The target is molybdopterin oxidoreductase from Bacillota.

Target sequence: MKELVCIICPRGCHLKISDNMNVSGNFCPRGAKYAIQELTDPKRTLTSTVKIDSKILRVCPVKSLYPIPKNKILEAMKFVNEIHLKAPIKIGEIVLKDLAGTGVPLVTTREIKE

Starting antibody Fv, with each chain numbered sequentially: VH: EVQLVQSGAEVKKPGASVKVSCKASGYTFTEFFFYWVRQAPGQGLEWIGEILQAIGYINFNEKFKSRATLTVDTSTSTAYLELSSLRSEDTAVYYCARRGLPGYWGQGTLVTVSS VL: DIQMTQSPSSLSASVGDRVTITCKASQNIRYNVAWFQQKPGKAPKGLIYSASLKSSGVPSRFSGSGSGTDFTLTISSLQPEDFATYYCQQYSSTPDTFGQGTKVEIK

In silico complex, binder last:
Amino acid sequence: MKELVCIICPRGCHLKISDNMNVSGNFCPRGAKYAIQELTDPKRTLTSTVKIDSKILRVCPVKSLYPIPKNKILEAMKFVNEIHLKAPIKIGEIVLKDLAGTGVPLVTTREIKE
Amino acid sequence: EVQLVQSGAEVKKPGASVKVSCKASGYTFTEFFFYWVRQAPGQGLEWIGEILQAIGYINFNEKFKSRATLTVDTSTSTAYLELSSLRSEDTAVYYCARRGLPGYWGQGTLVTVSS
Amino acid sequence: DIQMTQSPSSLSASVGDRVTITCKASQNIRYNVAWFQQKPGKAPKGLIYSASLKSSGVPSRFSGSGSGTDFTLTISSLQPEDFATYYCQQYSSTPDTFGQGTKVEIK
């Protein structure tokens, strides 16, 4: 019997997962789906900062547009760490079209005008 | 599993339009870049354009911008390339593809433009 | 547009040979390079992404390297099934562009 806390909504349901992957303790179907996903194919949004040439900031915050496989995060960071931007940049600007082969873009989360 | 299945071969006359479909399965296709490439007989690969539907991003090779349209139908998970004002130089195999690993490509659609 | 220049345009090699194909970008594209294999009458097949990341199911004899402007695809021990045309593609800036291709023939 494995246990975890659902993070899908503020309820924070205490989930129990049997050895045959039956889920209990969830309030809604999304909690059961979350439990299965977390045990079989966990995904996380990559968030980081990259270097930028600008008048006001030395780094620019970035994120993966969607969650990527958890086991790809460390490898993806190797590519993210090589990025060097130059102002101006817009919020949501695509910095990489394909983050480390995941098919997911890396985007900026802040505008930096100068 | 991810699959991209394209519509069948087309024969068109100069000046006509063609609309090639690409049906996707096995992933949330509106959340990834989806792009089109063509290959004329005996030639290399030429990128036409791309769409990322979830954020409304569409971009084209300038060569095609005035004649090409990229659309999606989210209810059927199908992407479309429409190319108008066809010329004989547009005779090619047209491919759809998704960015990422593993690289997924459709089987190709032969479009022949002849009088 | 970023120009991708492949070298050589064709080559002929024996089974077991080490084959190296190069691709040079007209400007810095960091790691934003993919390599494709295309057999006659077939769609291209993705081999390498991000200059060095191997697609699933691709044999260990294939590898990619490079960054910035100079990129290499290597086949460490050529096999008969490796007869194909190979393309590099940059996806750093729009439009994506492909190298002109390298035809590999097995003696």
């Amino acid at each position: 019997m494995k246990e975890l806390v659902c993070i899908i909504c503020p309820r924070g349901c205490h989930l129990k997962i049997s050895d045959n992957m039956n889920v209990s303790g969830n309030f809604c179907p999304r909690g059961a789906k979350y439990a299965i996903q977390e045990l079989t194919d966990p995904k996380r949004t990559l968030t980081s900062t990259v270097k930028i040439d600008s008048k006001i900031l030395r780094v620019c915050p970035v994120k993966s547009l969607y969650p990527i496989p958890k086991n790809k995060i460390l490898e993806a960071m190797k590519f993210v760490n090589e990025i060097h931007l130059k102002a101006p940049i817009k919020i949501g600007e695509i910095v990489l079209k394909d983050l480390a082969g995941t098919g997911v873009p890396l985007v900026t989360t802040r505008e930096i005008k100068e | 599993e991810v699959q991209l299945v394209q519509s069948g071969a087309e024969v068109k006359k100069p000046g006509a339009s063609v609309k090639v479909s690409c049906k996707a399965s096995g992933y949330t296709f509106t959340e990834f870049f989806f792009y089109w490439v063509r290959q004329a007989p005996g030639q290399g690969l030429e990128w036409i354009g791309e769409i990322l539907q979830a954020i409304g991003y569409i971009n084209f090779n300038e060569k095609f911008k005035s004649r090409a349209t990229l659309t999606v139908d989210t209810s059927t998970s199908t992407a479309y390339l429409e190319l108008s004002s066809l010329r004989s130089e547009d005779t090619a195999v047209y491919y759809c593809a998704r960015r990422g690993l593993p690289g997924y490509w459709g089987q190709g659609t032969l479009v022949t433009v002849s009088s | 547009d970023i120009q991708m220049t492949q070298s050589p345009s064709s080559l002929s090699a024996s089974v077991g040979d080490r084959v190296t194909i190069t691709c040079k970008a007209s400007q810095n594209i960091r790691y934003n390079v993919a390599w494709f294999q295309q057999k006659p009458g077939k769609a291209p097949k993705g081999l390498i992404y991000s200059a060095s990341l191997k697609s699933s199911g691709v044999p260990s004899r294939f590898s990619g390297s490079g960054s910035g402007t100079d990129f290499t695809l290597t086949i460490s021990s050529l096999q008969p099934e490796d007869f194909a045309t190979y393309y590099c593609q940059q996806y750093s800036s729009t439009p994506d562009t492909f190298g002109q291709g390298t035809k590999v023939e097995i003696k």

Every structure and outcome here is a computed prediction, with no laboratory measurement behind it.

The first candidate changes F to E at heavy position 33 and S to R at light position 50, and is predicted to diminish binding greatly. In the starting template, heavy F33 in CDR-H1 rests against target I94 and P105, while light S50 in CDR-L2 meets target F79. The mutant cannot be placed reliably on the target. Charges probably suit these nonpolar surfaces poorly, though neither mutation can be blamed alone. Both are dropped.

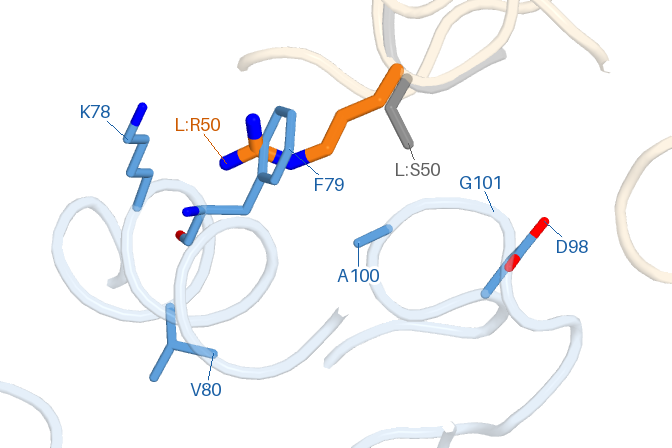
S to R at light position 50, overlaid on the template's pose, with the old side chain gray, the new one orange and target residues including F79 and D98 blue. Each close-up shows one of several predicted models, with close polar atoms joined by dashes; a bond that most other predictions lack is treated as absent in the text.

In CDR-L3, S to A at light position 92 and T to D at light position 94 leave predicted binding about the same. Position 92 makes no lasting contact either way. Position 94 trades a hydrogen bond to target K97 for a salt bridge, perhaps adding little because heavy E50 and light D96 already pair with that lysine. The template stays.

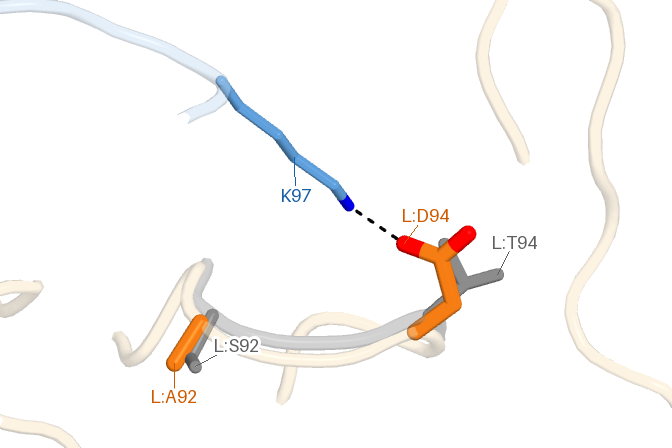
S to A at light position 92 and T to D at light position 94, with target K97.

Mutating G to D at heavy position 56, in CDR-H2, is predicted to be neutral. Neither residue engages the target steadily, and a new contact between light Y49 and target D98 brings no evident benefit. The glycine is retained.

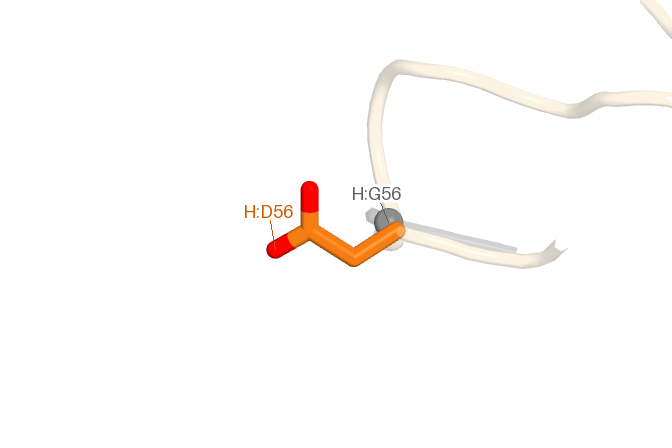
G to D at heavy position 56, with no target residue near enough to draw.

With S to G at light position 93, predicted binding holds steady. Both residues merely graze target K97, so the serine hydroxyl seems to contribute little. The mutation is not kept.

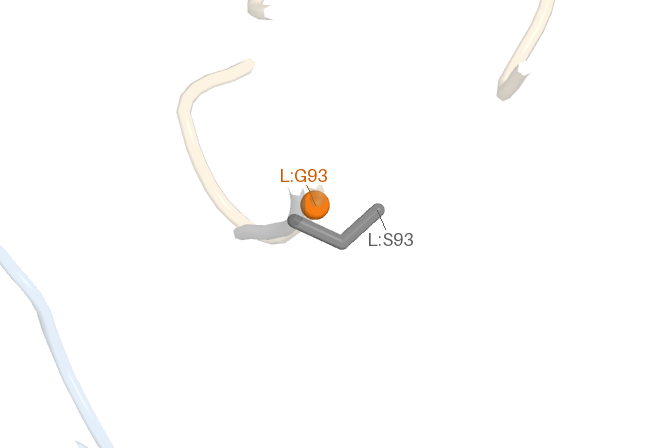
S to G at light position 93, with the template overlaid on the new pose and no target residue in range.

The next candidate pairs F to Y at heavy position 32 with E to D at heavy position 50, and is predicted to diminish binding. Heavy Y32 lies against target G103, as F32 does. In CDR-H2, the shorter D50 keeps the salt bridge to target K97 but stops packing against it. Two hydrogen bonds also disappear, from light T94 to target K97 and from the heavy G100 backbone to target D98, although heavy I55 and R99 gain contacts with target I94 and D98, respectively. The acid's reach may matter, but the pairing leaves the cause uncertain. Neither mutation is adopted.

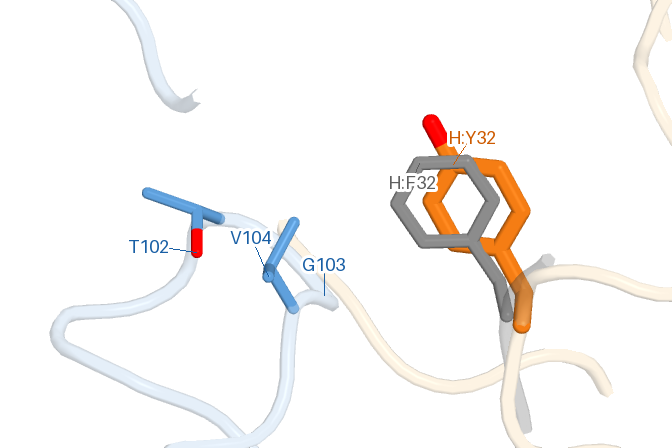
F to Y at heavy position 32, beside target T102, G103 and V104.

Changing Y to K at light position 91, in CDR-L3, is predicted to diminish binding. The tyrosine brushes target K97 and D98, and the lysine brushes only D98. Such faint contacts do not explain the loss, though the ring may help support the surrounding loops. The template keeps its tyrosine.

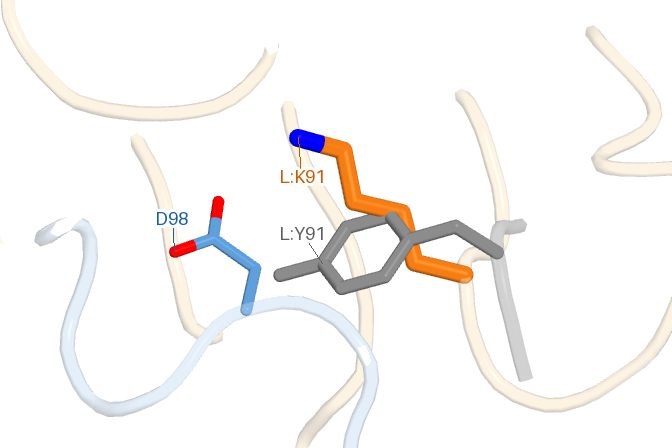
Y to K at light position 91, near target D98.

In CDR-L1, R to Y at light position 30 is predicted to boost binding. The arginine only skims target I83, H84, L85, V95 and L96. The tyrosine settles against target E82 and I83 and hydrogen bonds to the backbone of H84, while light Y91 gains contact with target D98. A rigid ring tipped with a hydroxyl plausibly fits this surface better than a flexible, charged chain. This candidate becomes the template.

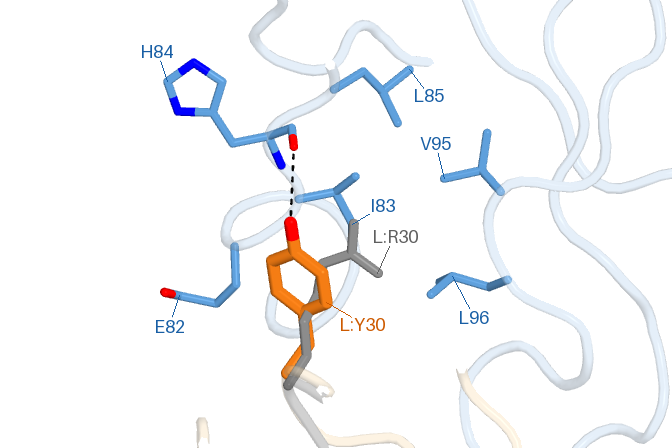
R to Y at light position 30, with target E82, I83, H84 and their neighbors.

Together, F to S at heavy position 32 and L to S at heavy position 101 are predicted to boost binding. In CDR-H3, S101 preserves both the packing and the backbone-to-backbone hydrogen bond with target G101, a bond that needs no large side chain. Heavy position 32 loses its contact with target G103, and heavy F33 loses target P105. The contacts do not account for the gain, and neither serine can be credited separately. Both enter the template.

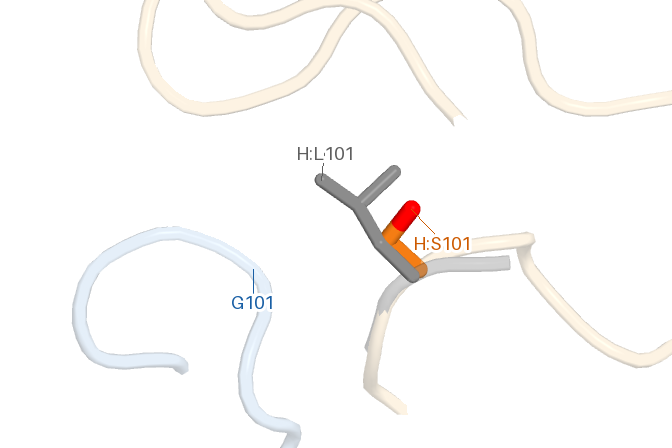
L to S at heavy position 101, beside target G101.

On its own, E to V at heavy position 50 is predicted to diminish binding sharply. The glutamate lies along target K97 and forms a salt bridge with it, whereas the valine mutant has no dependable modelled placement. Short, branched and uncharged, valine cannot replace that pairing, which suggests the glutamate is an anchor. The template is unchanged.

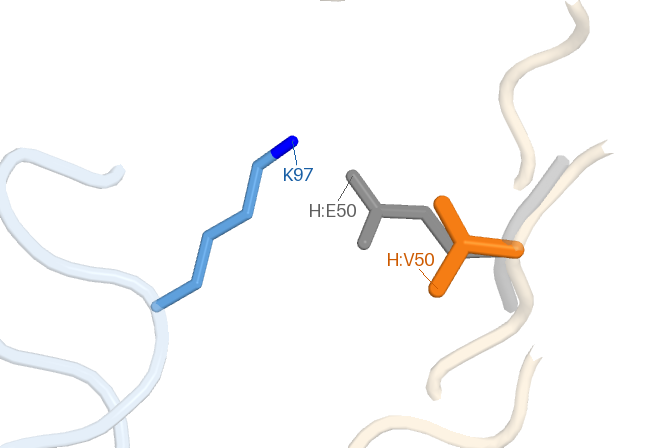
E to V at heavy position 50, with target K97.

A framework mutation, Y to K at light position 49, makes little difference to predicted binding. The lysine keeps the tyrosine's contact with target G101 and adds a salt bridge to target D98. Heavy F33 also regains target P105, and heavy R99 meets target D98. The cost of stripping water from the charges may cancel the benefit of pairing them. The lysine is not carried forward.

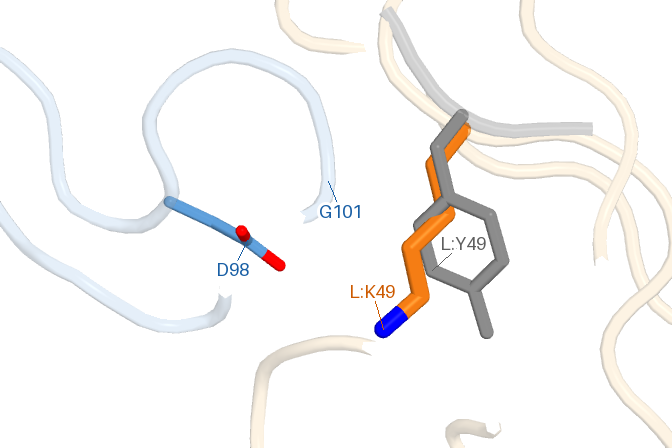
Y to K at light position 49, with target D98 and G101.

Combining E to Y at heavy position 50 with L to M at heavy position 52 is predicted to diminish binding severely. In the template these CDR-H2 residues contact target K97 and P105, respectively, but the mutant yields no trustworthy complex. Losing the acid is a likely cause, given the valine result, although the methionine may contribute. Both mutations are discarded.

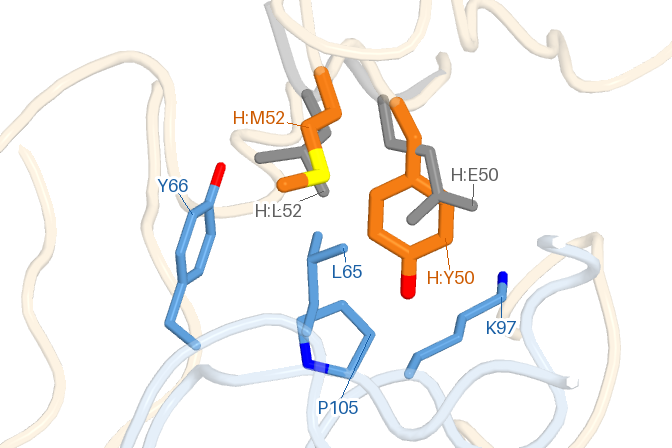
E to Y at heavy position 50 and L to M at heavy position 52, overlaid on the template's pose near target L65, Y66, K97 and P105.

After F to M at heavy position 33, predicted binding is roughly unchanged. The ring presses on target I94 and K97, while methionine makes only glancing contact with these and P105. Looser packing seems tolerable here when the side chain stays nonpolar. The template retains heavy F33.

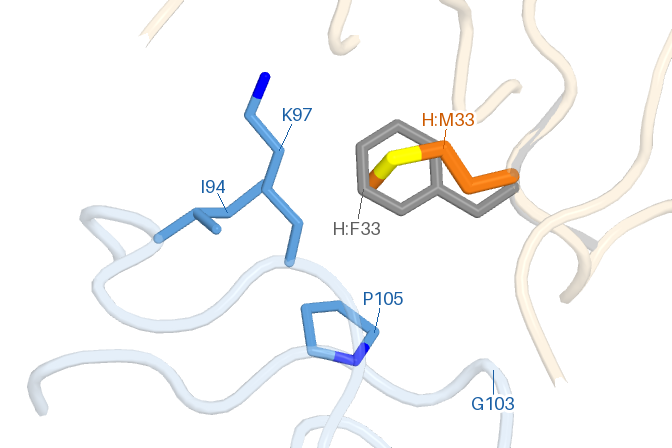
F to M at heavy position 33, among target I94, K97, G103 and P105.

A candidate carrying T to G at heavy position 30 and S to I at light position 52 is predicted to boost binding. The glycine gives up a faint contact with target Y66. In CDR-L2, isoleucine reaches target F79, where serine had no stable partner. Heavy S32 now touches target G103 and hydrogen bonds to its backbone, and heavy F33 recovers target P105. Heavy R99 no longer crowds the like-charged target K97, though the bond from heavy G100 to target D98 is lost. Added hydrophobic burial and reduced repulsion could both help, but the mutations' shares cannot be separated. Both join the template.

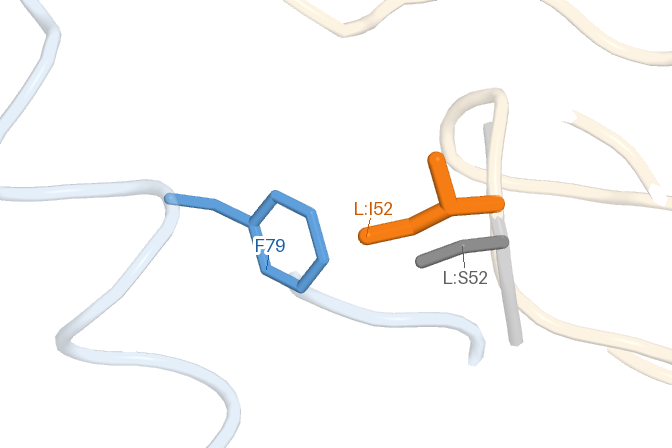
S to I at light position 52, beside target F79.

The mutation Y to S at light position 91 is predicted to diminish binding. In this template the ring sits against target K97, which serine hardly reaches. Heavy R99 also shifts from target D98 back toward the positive K97, although heavy G100 recovers its hydrogen bond. Since lysine also fares worse at position 91, the aromatic ring may help organize this site. Light Y91 stays.

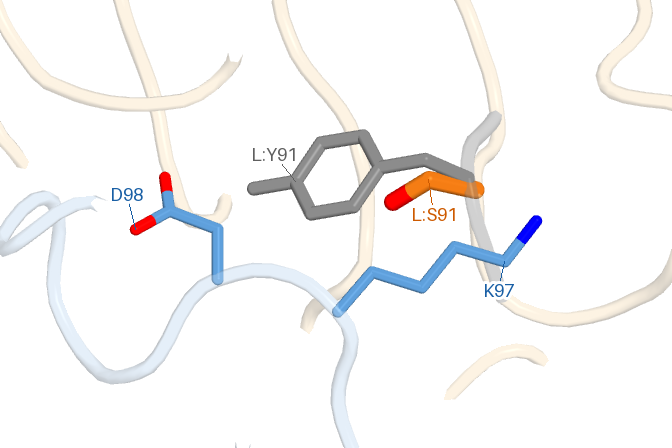
Y to S at light position 91, with target K97 and D98.

Introducing E to G at heavy position 50 alongside Y to N at light position 31 is predicted to diminish binding greatly. Glycine loses both the packing and the salt bridge with target K97. In CDR-L1, asparagine keeps the tyrosine's contact with target F79 but loses E82. The missing glutamate fits the earlier losses, though the smaller light chain residue may add to the damage. Neither mutation is kept.

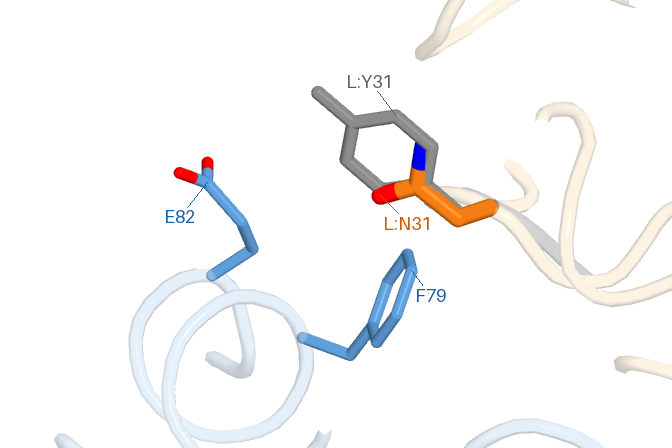
Y to N at light position 31, with target F79 and E82.

The best design carries heavy G30, S32 and S101 with light Y30 and I52. Its interface is modelled with confidence, and it is predicted to bind far better than the starting antibody.

Final sequence: VH: EVQLVQSGAEVKKPGASVKVSCKASGYTFGESFFYWVRQAPGQGLEWIGEILQAIGYINFNEKFKSRATLTVDTSTSTAYLELSSLRSEDTAVYYCARRGSPGYWGQGTLVTVSS VL: DIQMTQSPSSLSASVGDRVTITCKASQNIYYNVAWFQQKPGKAPKGLIYSAILKSSGVPSRFSGSGSGTDFTLTISSLQPEDFATYYCQQYSSTPDTFGQGTKVEIK

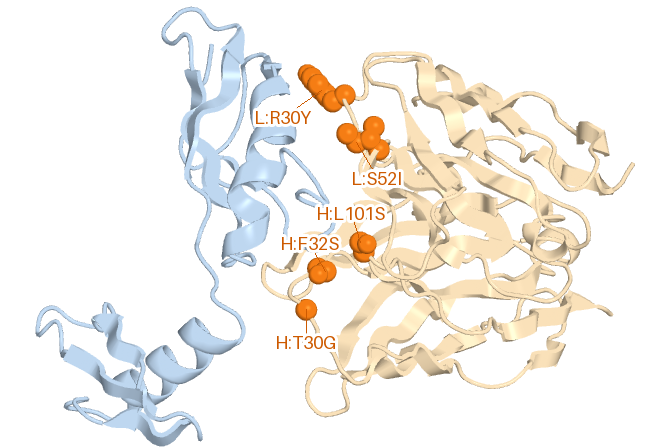
The whole final complex, with the target pale blue, the antibody pale orange and side chains that differ from the start as orange spheres.

Against this target, the predictions favor surrounding target K97 with acidic and aromatic side chains. The clearest preferences are glutamate at heavy position 50 and tyrosine at light position 91, with light D96 and T94 supplying further polar contacts. They also favor tyrosine at light position 30 against target E82 through H84, and uncharged cover for target F79 from light Y31, S50, I52 and L53. Heavy position 33 accepts either nonpolar residue tried near target I94 and P105, while serines at heavy positions 32 and 101 suffice along the target loop bearing G101 and G103.

The predictions argue against replacing heavy E50, removing the ring of light Y91, or putting charges at heavy position 33 and light position 50 together. Extra salt bridges to target K97 or D98 bring no clear predicted gain.